# Nanobody design against a Cystobacterineae serine/threonine protein kinase

The surface this nanobody covers is a patch of strands and neighbouring loops, mixing aromatic, aliphatic and charged side chains. It belongs to a serine/threonine protein kinase from Cystobacterineae, of which the sequence below may be a single domain. Every structure and every effect on binding described here is computed rather than measured.

Target: MFVGESAWVVLDANQTSTSPVTLYEGNIESILEEDLGLLEAPARLYGRVWTSGPQAIIRYYSAQPMNGGDQVPICAVARLGLGQLRKRPESKPGTAIVDSPHAGVYIVNEFR

Starting nanobody: EVQLVESGGGLVQAGGSLRLSCVASGIGANVDSMAWYRQPPGNERDWVATITSRSTYYADSVKGRFTVSRDNAKNTLYLQMNSLEPEDTATYYCWDLKRDIWGQGTLVTVSS

The two are predicted to dock like this:
């Protein structure tokens, strides 16, 4: 996969049709809505959510290919058009209520 | 360099319709993975609609009234806005997910 490759995802596999969506600190499974390089939709992306800042941060470490093969390592982040996932002010500690159930996922060469 | 230019905004009475256009130009331009955002006066930019290679998605506030579409031959993204309400008054922007670029915006004013 190349740095800069991107695709739309459903942020939380357990909240595929809800808006707003509540994200929780810790592990998350997202679902590709389009192909991300060689990963075909609807492959699952496994990552972690951080909620302590004014935006949610999501980093993805691995993906489950649609063919049922071994998980593959990835290095990707979730973003929206303003660069980050803005939290609603009513988000409780350890959570992030975000307006869109979808975001862009972007391949990066390292987390920063 | 790819550039995005929105057009089609204007003054319209409540209940009316407008169609916005977003033209992508430059080497490698396309409208494959695009979104519409809007910024109401005095507020932050909010997500409106997304079109991917597979699907379209809409914010709850515009479902059933707005339709996103594209014409790949013209590298043009459209937003058909029907049953407009005063709350739809905003500057509308298109956003290219893969290139993380924005257009300049087009103003829509809905009078009561």
């Amino acid at each position: 996969m190349f740095v800069g490759e991107s695709a739309w995802v459903v942020l939380d596999a357990n909240q595929t049709s809800t808006s707003p969506v509540t994200l929780y600190e810790g592990n998350i499974e997202s679902i590709l809505e389009e192909d991300l390089g060689l990963l075909e939709a609807p492959a699952r992306l496994y990552g972690r959510v951080w909620t302590s800042g004014p935006q949610a941060i999501i980093r993805y470490y691995s993906a489950q290919p649609m063919n049922g093969g071994d998980q593959v390592p990835i290095c990707a982040v979730a973003r929206l058009g303003l660069g980050q996932l803005r939290k609603r002010p009513e988000s409780k500690p350890g959570t992030a209520i975000v307006d869109s159930p979808h975001a862009g996922v972007y391949i990066v060469n390292e987390f920063r | 360099e790819v550039q995005l230019v929105e057009s089609g905004g204007g003054l319209v009475q409540a209940g009316g319709s407008l169609r916005l256009s977003c033209v992508a130009s430059g080497i490698g331009a396309n409208v494959d993975s695009m979104a519409w955002y809007r910024q109401p006066p005095g507020n932050e930019r909010d997500w409106v609609a997304t079109i991917t290679s597979r699907s379209t998605y809409y914010a709850d506030s515009v479902k059933g009234r707005f339709t996103v579409s594209r014409d790949n031959a013209k590298n043009t993204l459209y937003l058909q806005m029907n049953s407009l309400e005063p709350e739809d008054t905003a500057t509308y922007y298109c956003w290219d997910l893969k290139r993380d670029i924005w257009g300049q915006g087009t103003l829509v004013t809905v009078s009561s």

Numbering is sequential along each chain, not by an antibody scheme. All swaps are in the binder, and each mutant is compared with the incumbent, the best design so far.

## 1. Positions 50 and 97

Swapping threonine 50 to alanine and leucine 97 to serine is predicted to be deleterious. In the starting binder, Thr50 of CDR2 rests against target Trp8, while Leu97 of CDR3 covers target Ser6, Ala7, Trp8 and Gly104. The mutant cannot be placed reliably, but both smaller side chains would presumably cover less of the tryptophan.

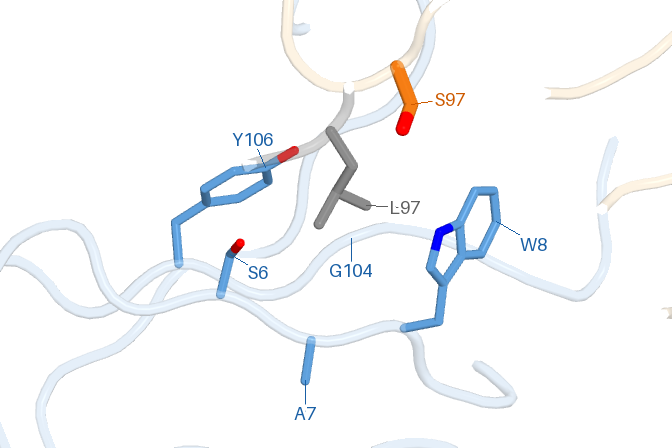
Leucine 97 to serine, old side chain gray and new orange, with target Ser6, Ala7, Trp8, Gly104 and Tyr106 in blue. Throughout, dashed lines are the polar contacts of just the one model drawn; the description keeps to bonds found in a majority of the models.

## 2. Positions 52 and 97

Threonine 52 to arginine with leucine 97 to tyrosine is disfavored by the calculation. Both original residues touch target Trp8. Their larger replacements may crowd it, although no dependable model of the complex emerges to show this.

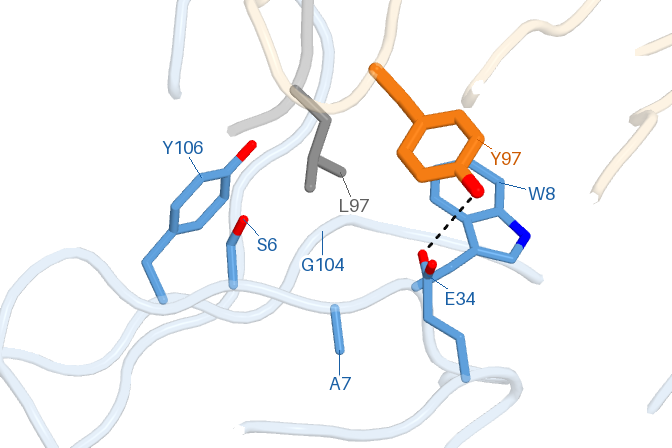
Leucine 97 to tyrosine, near target Trp8, Glu34 and Tyr106.

## 3. Positions 50 and 97

With threonine 50 to glutamate and leucine 97 to phenylalanine, the modelled interface deteriorates. A charge and a rigid ring replace two neighbours of target Trp8. Either could be a poor fit, and the mutant's position on the target is uncertain.

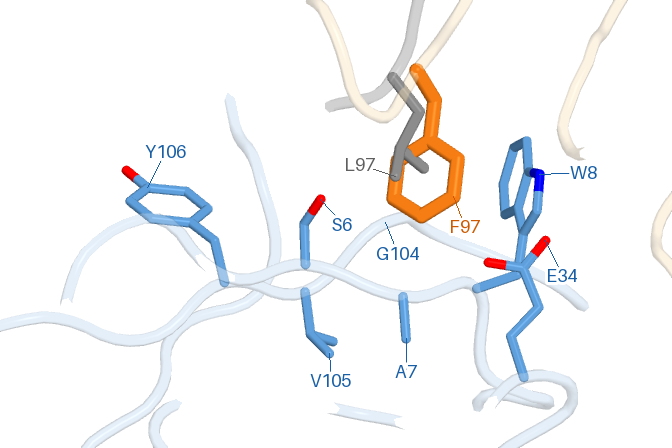
Leucine 97 to phenylalanine, near target Trp8, Gly104, Val105 and Tyr106.

## 4. Positions 98 and 100

Changing lysine 98 to aspartate and aspartate 100 to glycine is predicted to be deleterious. In the incumbent's CDR3, Lys98 hydrogen-bonds to the backbone of target Ser6, and Asp100 forms a salt bridge with target Arg79. Neither new side chain can do the same job, a plausible cause, though the binding geometry is unresolved.

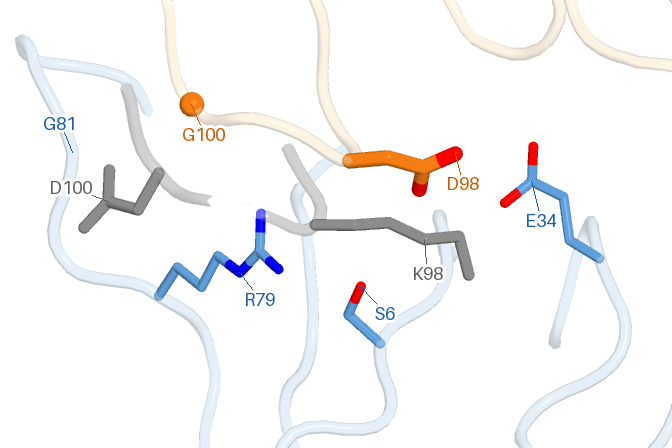
Lysine 98 to aspartate and aspartate 100 to glycine, with target Ser6, Glu34, Arg79 and Gly81.

## 5. Positions 52 and 95

With threonine 52 to serine and tryptophan 95 to tyrosine, the modelled interface improves greatly, and this mutant becomes the incumbent. Binder residue 52 leaves target Trp8 to lie against Glu34 and hydrogen-bond to the backbone of Glu33. In CDR3, Tyr95 keeps the old packing against target Trp8, Leu80 and Gly81, and adds hydrogen bonds to target Tyr106 and the Gly81 backbone.

Tyrosine seems to suit a hydrophobic site edged with polar partners, but the two swaps cannot be credited separately. Binder framework residue Tyr37 also gains contact with target Leu80.

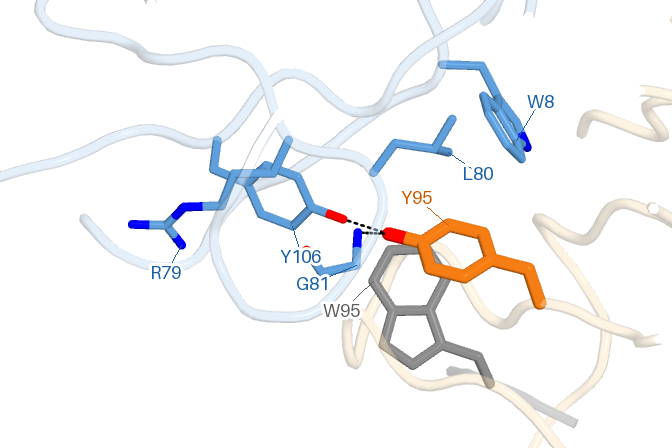
Tryptophan 95 to tyrosine, among target Trp8, Leu80, Gly81 and Tyr106.

## 6. Positions 52 and 100

Serine 52 to threonine with aspartate 100 to methionine is strongly disfavored by the calculation. Binder Thr52 returns to target Trp8 and gives up the bond to Glu33. The incumbent's Asp100 hydrogen-bonds to the backbone of target Gly81, Leu82 and Gly83, whereas methionine only leans on target Tyr106. Losing these polar anchors probably explains the drop.

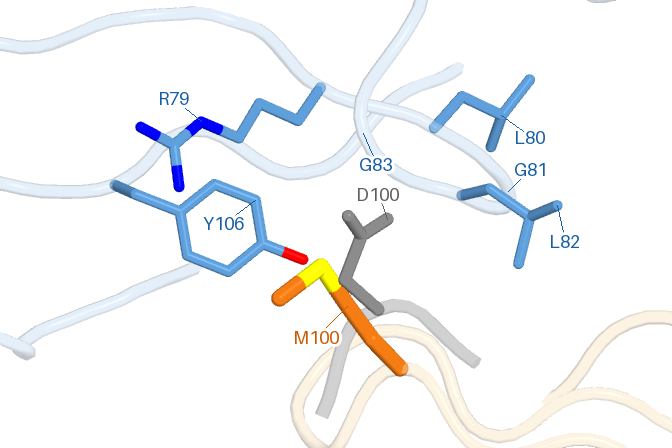
Aspartate 100 to methionine, beside target Arg79 through Gly83 and Tyr106.

## 7. Positions 52 and 53

Serine 52 to threonine, paired with serine 53 to arginine, is predicted to be highly deleterious. Binder Thr52 again trades target Glu33 and Glu34 for Trp8. Binder Arg53 only grazes target Glu34, where the serine's backbone made a hydrogen bond. Placing a positive charge near these acids is apparently not enough to produce a salt bridge.

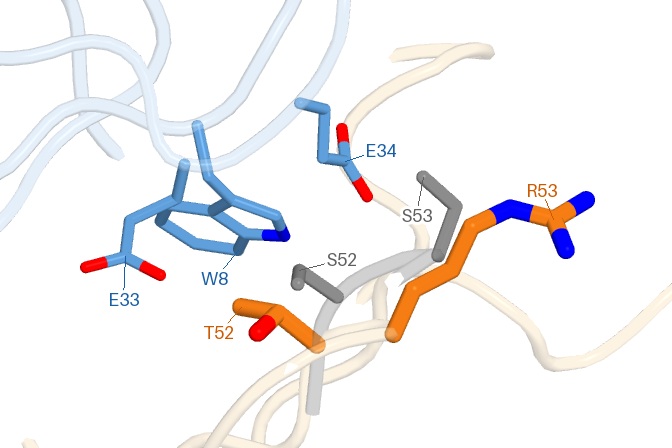
Serine 52 to threonine and serine 53 to arginine, with target Trp8, Glu33 and Glu34.

## 8. Positions 55 and 99

Serine 55 to glycine with arginine 99 to glutamine is favored by the calculation, and both swaps are carried forward. Neither old residue holds a lasting contact, and of the new ones only Gly55 brushes target Glu33, so direct contacts do not explain the gain.

Elsewhere, binder Thr50 gains a hydrogen bond to target His102, and the binder's Ile51 backbone gains one to target Trp8, while salt bridges to target Glu34 and Asp35 disappear. Glycine may let CDR2 settle differently, but the glutamine could also contribute.

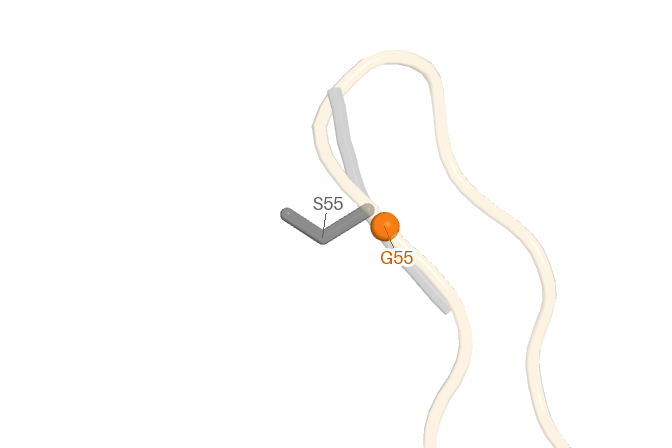
Serine 55 to glycine, with no target residue near enough to draw.

## 9. Positions 52 and 95

On swapping serine 52 to alanine and tyrosine 95 to phenylalanine, the modelled interface deteriorates. Each swap removes a hydroxyl. Binder Ala52 touches target Trp8 and Glu34 but loses the bond to Glu33, while Phe95 retains the ring's packing without its bonds to target Gly81 and Tyr106. This suggests that at least one hydroxyl matters.

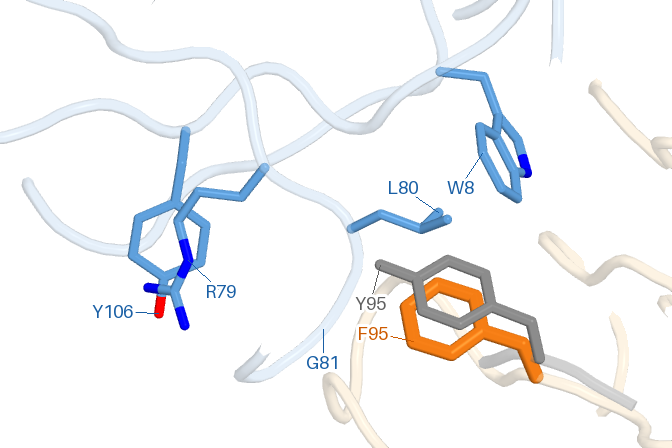
Tyrosine 95 to phenylalanine, among target Trp8, Leu80, Gly81 and Tyr106.

## 10. Positions 33 and 55

Serine 33 to arginine with glycine 55 to serine is predicted to be roughly neutral, so the incumbent stays. In CDR1, Arg33 replaces a hydrogen bond to target Glu34 with a salt bridge and also bonds to target Ser6. Binder residue 55 still only skims target Glu33. The swaps may offset each other, or both may matter little.

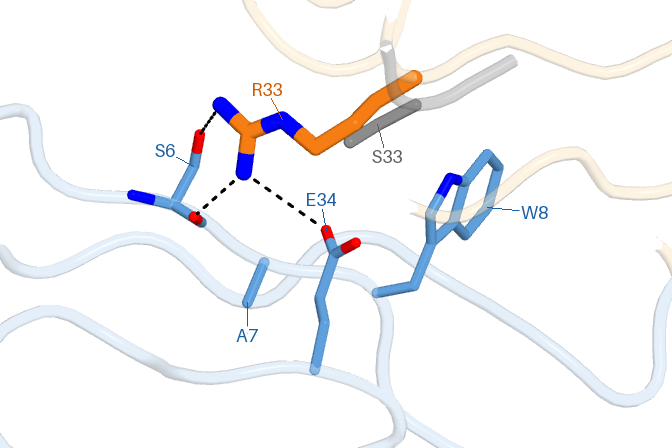
Serine 33 to arginine, near target Ser6, Ala7, Trp8 and Glu34.

## 11. Positions 34 and 95

Methionine 34 to leucine with tyrosine 95 to glutamate is heavily disfavored. Binder residue 34 hardly reaches target Trp8 in either form, but Glu95 keeps none of the tyrosine's contacts. The likelier culprit is thus the carboxylate, a poor substitute for a ring beside target Trp8 and Leu80.

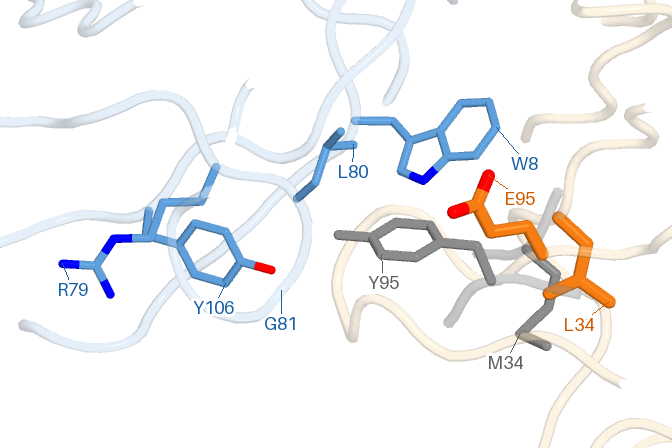
Tyrosine 95 to glutamate and methionine 34 to leucine, with target Trp8, Leu80, Gly81 and Tyr106.

## 12. Positions 54 and 95

Changing arginine 54 to threonine and tyrosine 95 to threonine is predicted to be deleterious. Binder Thr54 keeps contact with target Glu33 but not Ala41, and Thr95 scarcely reaches target Trp8. The nanobody shifts, perhaps because threonine cannot fill the space the ring leaves.

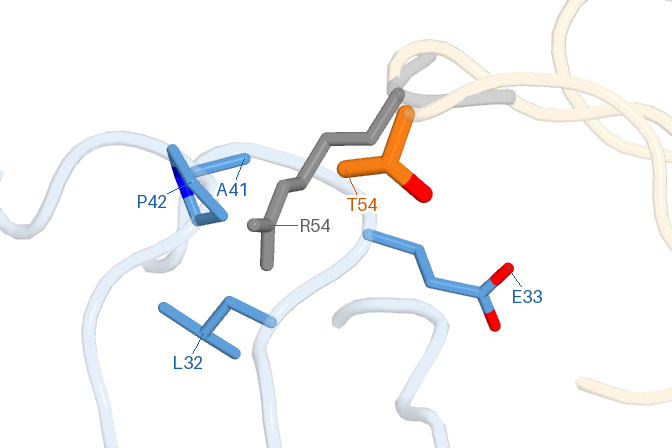
Arginine 54 to threonine, old binder superposed on the new pose, with target Leu32, Glu33, Ala41 and Pro42.

## 13. Positions 35 and 97

With alanine 35 to isoleucine and leucine 97 to asparagine, the modelled interface deteriorates sharply. Despite its size, binder Ile35 loses alanine's contact with target Trp8. Binder Asn97 touches only that tryptophan, giving up target Ser6, Ala7, Gly104 and the backbone-mediated bond to Tyr106. Extra bulk at one position and polarity at the other may both spoil the fit.

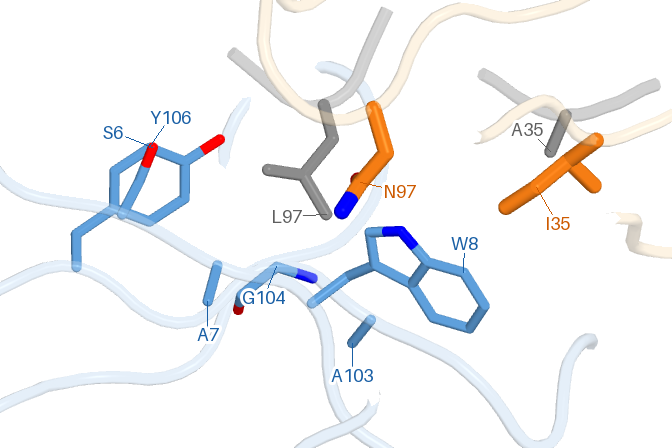
Leucine 97 to asparagine and alanine 35 to isoleucine, with target Ser6, Trp8, Gly104 and Tyr106.

## 14. Positions 33 and 35

Serine 33 to phenylalanine with alanine 35 to isoleucine is strongly disfavored by the calculation. Both new side chains meet target Trp8, but Phe33 merely rests on target Glu34, where serine made a hydrogen bond. The binder moves and its Tyr37 parts from target Ser100, suggesting that CDR1 has little room for this hydrophobic bulk.

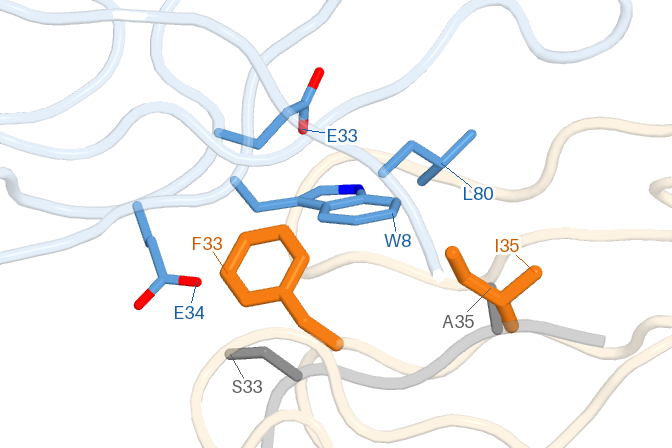
Serine 33 to phenylalanine and alanine 35 to isoleucine, with target Trp8, Glu33, Glu34 and Leu80.

## 15. Positions 53 and 97

Swapping serine 53 to tyrosine and leucine 97 to arginine is predicted to be severely deleterious. No trustworthy placement results. Arginine may not fit the leucine's site between target Trp8 and Gly104, and tyrosine could disturb the bond from the binder's backbone to target Glu34.

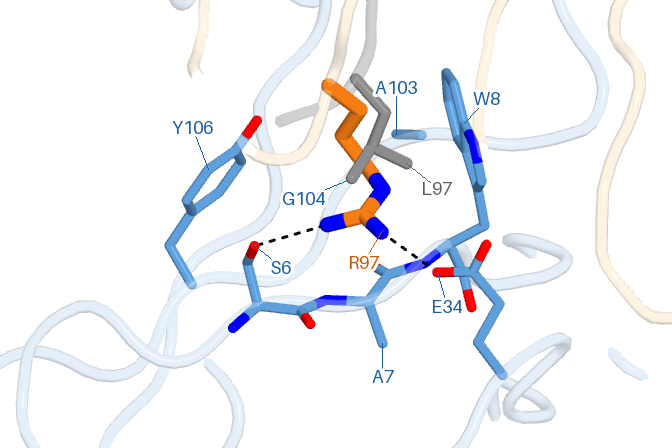
Leucine 97 to arginine, near target Trp8, Glu34, Gly104 and Tyr106.

## 16. Positions 54 and 95

With arginine 54 to tryptophan and tyrosine 95 to threonine, the modelled interface deteriorates greatly. In a displaced binder, Trp54 leaves target Ala41 and spreads over Val10, Thr16, Ile31 and Glu33, while Thr95 again makes only glancing contact with target Trp8. New packing at the edge apparently cannot replace the central ring.

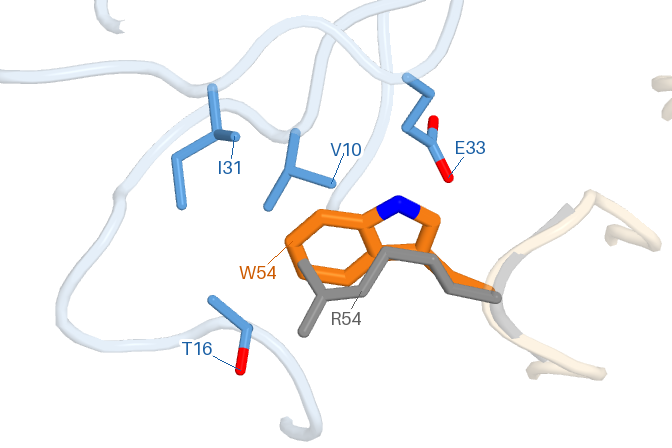
Arginine 54 to tryptophan, old binder superposed on the new pose, with target Val10, Thr16, Ile31 and Glu33.

## 17. Positions 53 and 97

Serine 53 to threonine with leucine 97 to aspartate is heavily disfavored. The binder repositions, and its Thr53 bonds to the backbone of target Glu33 instead of to Glu34. Binder Asp97 gains hydrogen bonding to target Ser6 and a salt bridge to Arg79, but leaves Ala7 and Gly104 and approaches the like-charged Glu34. Lost packing and repulsion plausibly outweigh the gains.

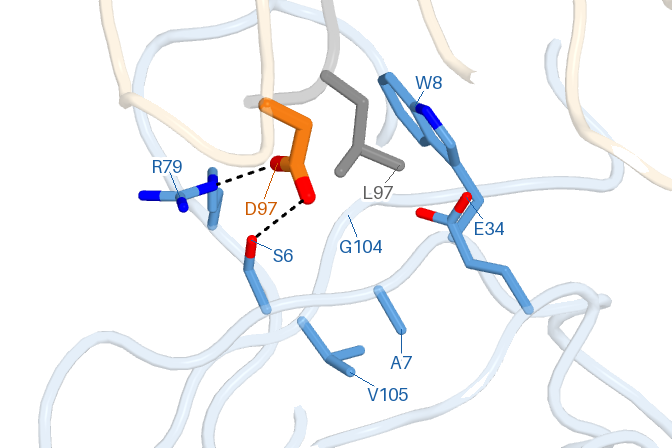
Leucine 97 to aspartate, near target Ser6, Trp8, Glu34 and Arg79.

## 18. Positions 55 and 100

Glycine 55 to phenylalanine with aspartate 100 to isoleucine is predicted to be highly deleterious. The complex is too uncertain to read contacts from. Isoleucine cannot reproduce the aspartate side chain's bonds to the backbone of target Gly81 and Gly83, and phenylalanine may restrict CDR2.

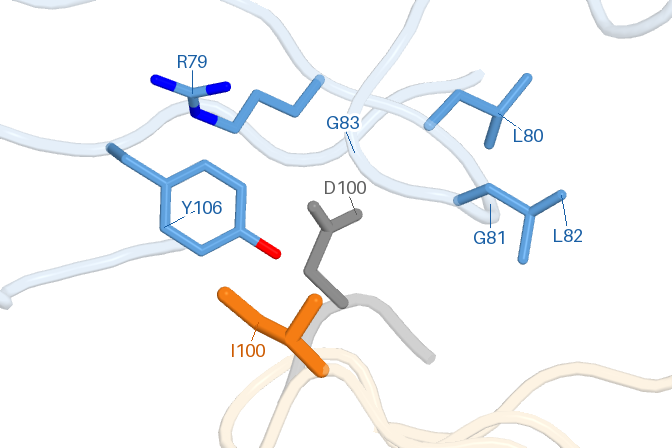
Aspartate 100 to isoleucine, beside target Arg79 through Gly83 and Tyr106.

## The resulting design

The best design is mutant 8, predicted to be far better than the start. It carries threonine 52 to serine, serine 55 to glycine, tryptophan 95 to tyrosine and arginine 99 to glutamine.

Final nanobody: EVQLVESGGGLVQAGGSLRLSCVASGIGANVDSMAWYRQPPGNERDWVATISSRGTYYADSVKGRFTVSRDNAKNTLYLQMNSLEPEDTATYYCYDLKQDIWGQGTLVTVSS

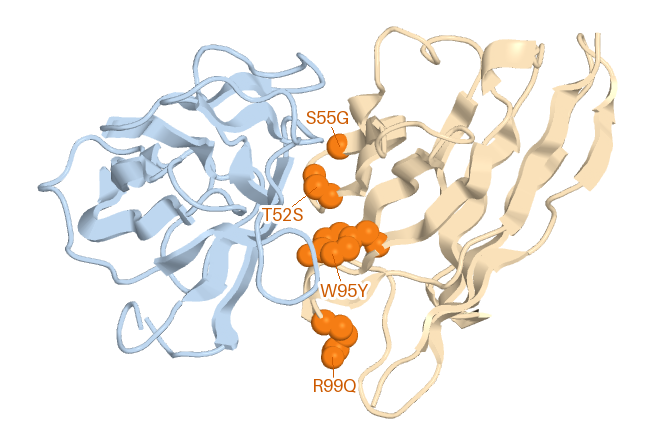
The final complex, target pale blue and binder pale orange, with side chains that differ from the start as orange spheres.

## What this target wants from a binder

The predictions favor close packing around target Trp8, ringed by hydrogen bonds. Because swaps come in pairs, preferences at single positions are inferences.

In CDR3, they favor a hydroxyl-bearing ring at 95, leucine at 97 between target Trp8 and Gly104, and aspartate at 100 to engage the backbone of target Gly81 through Gly83. Small binder residues suit the adjoining surface: Ala35 and Thr50 against target Trp8, and Ser52 and Ser53 beside target Glu33 and Glu34, perhaps helped by glycine at 55. The binder's framework also covers the target through Tyr37, Glu44 to Trp47, and Trp102, although these positions are untested.

The calculation argues against removing the ring at 95, putting polar, charged or aromatic side chains at 97, giving up the carboxylate at 100, or enlarging 35, 52 and 53. New salt bridges and peripheral packing are not predicted to help when they come at the expense of the central contacts.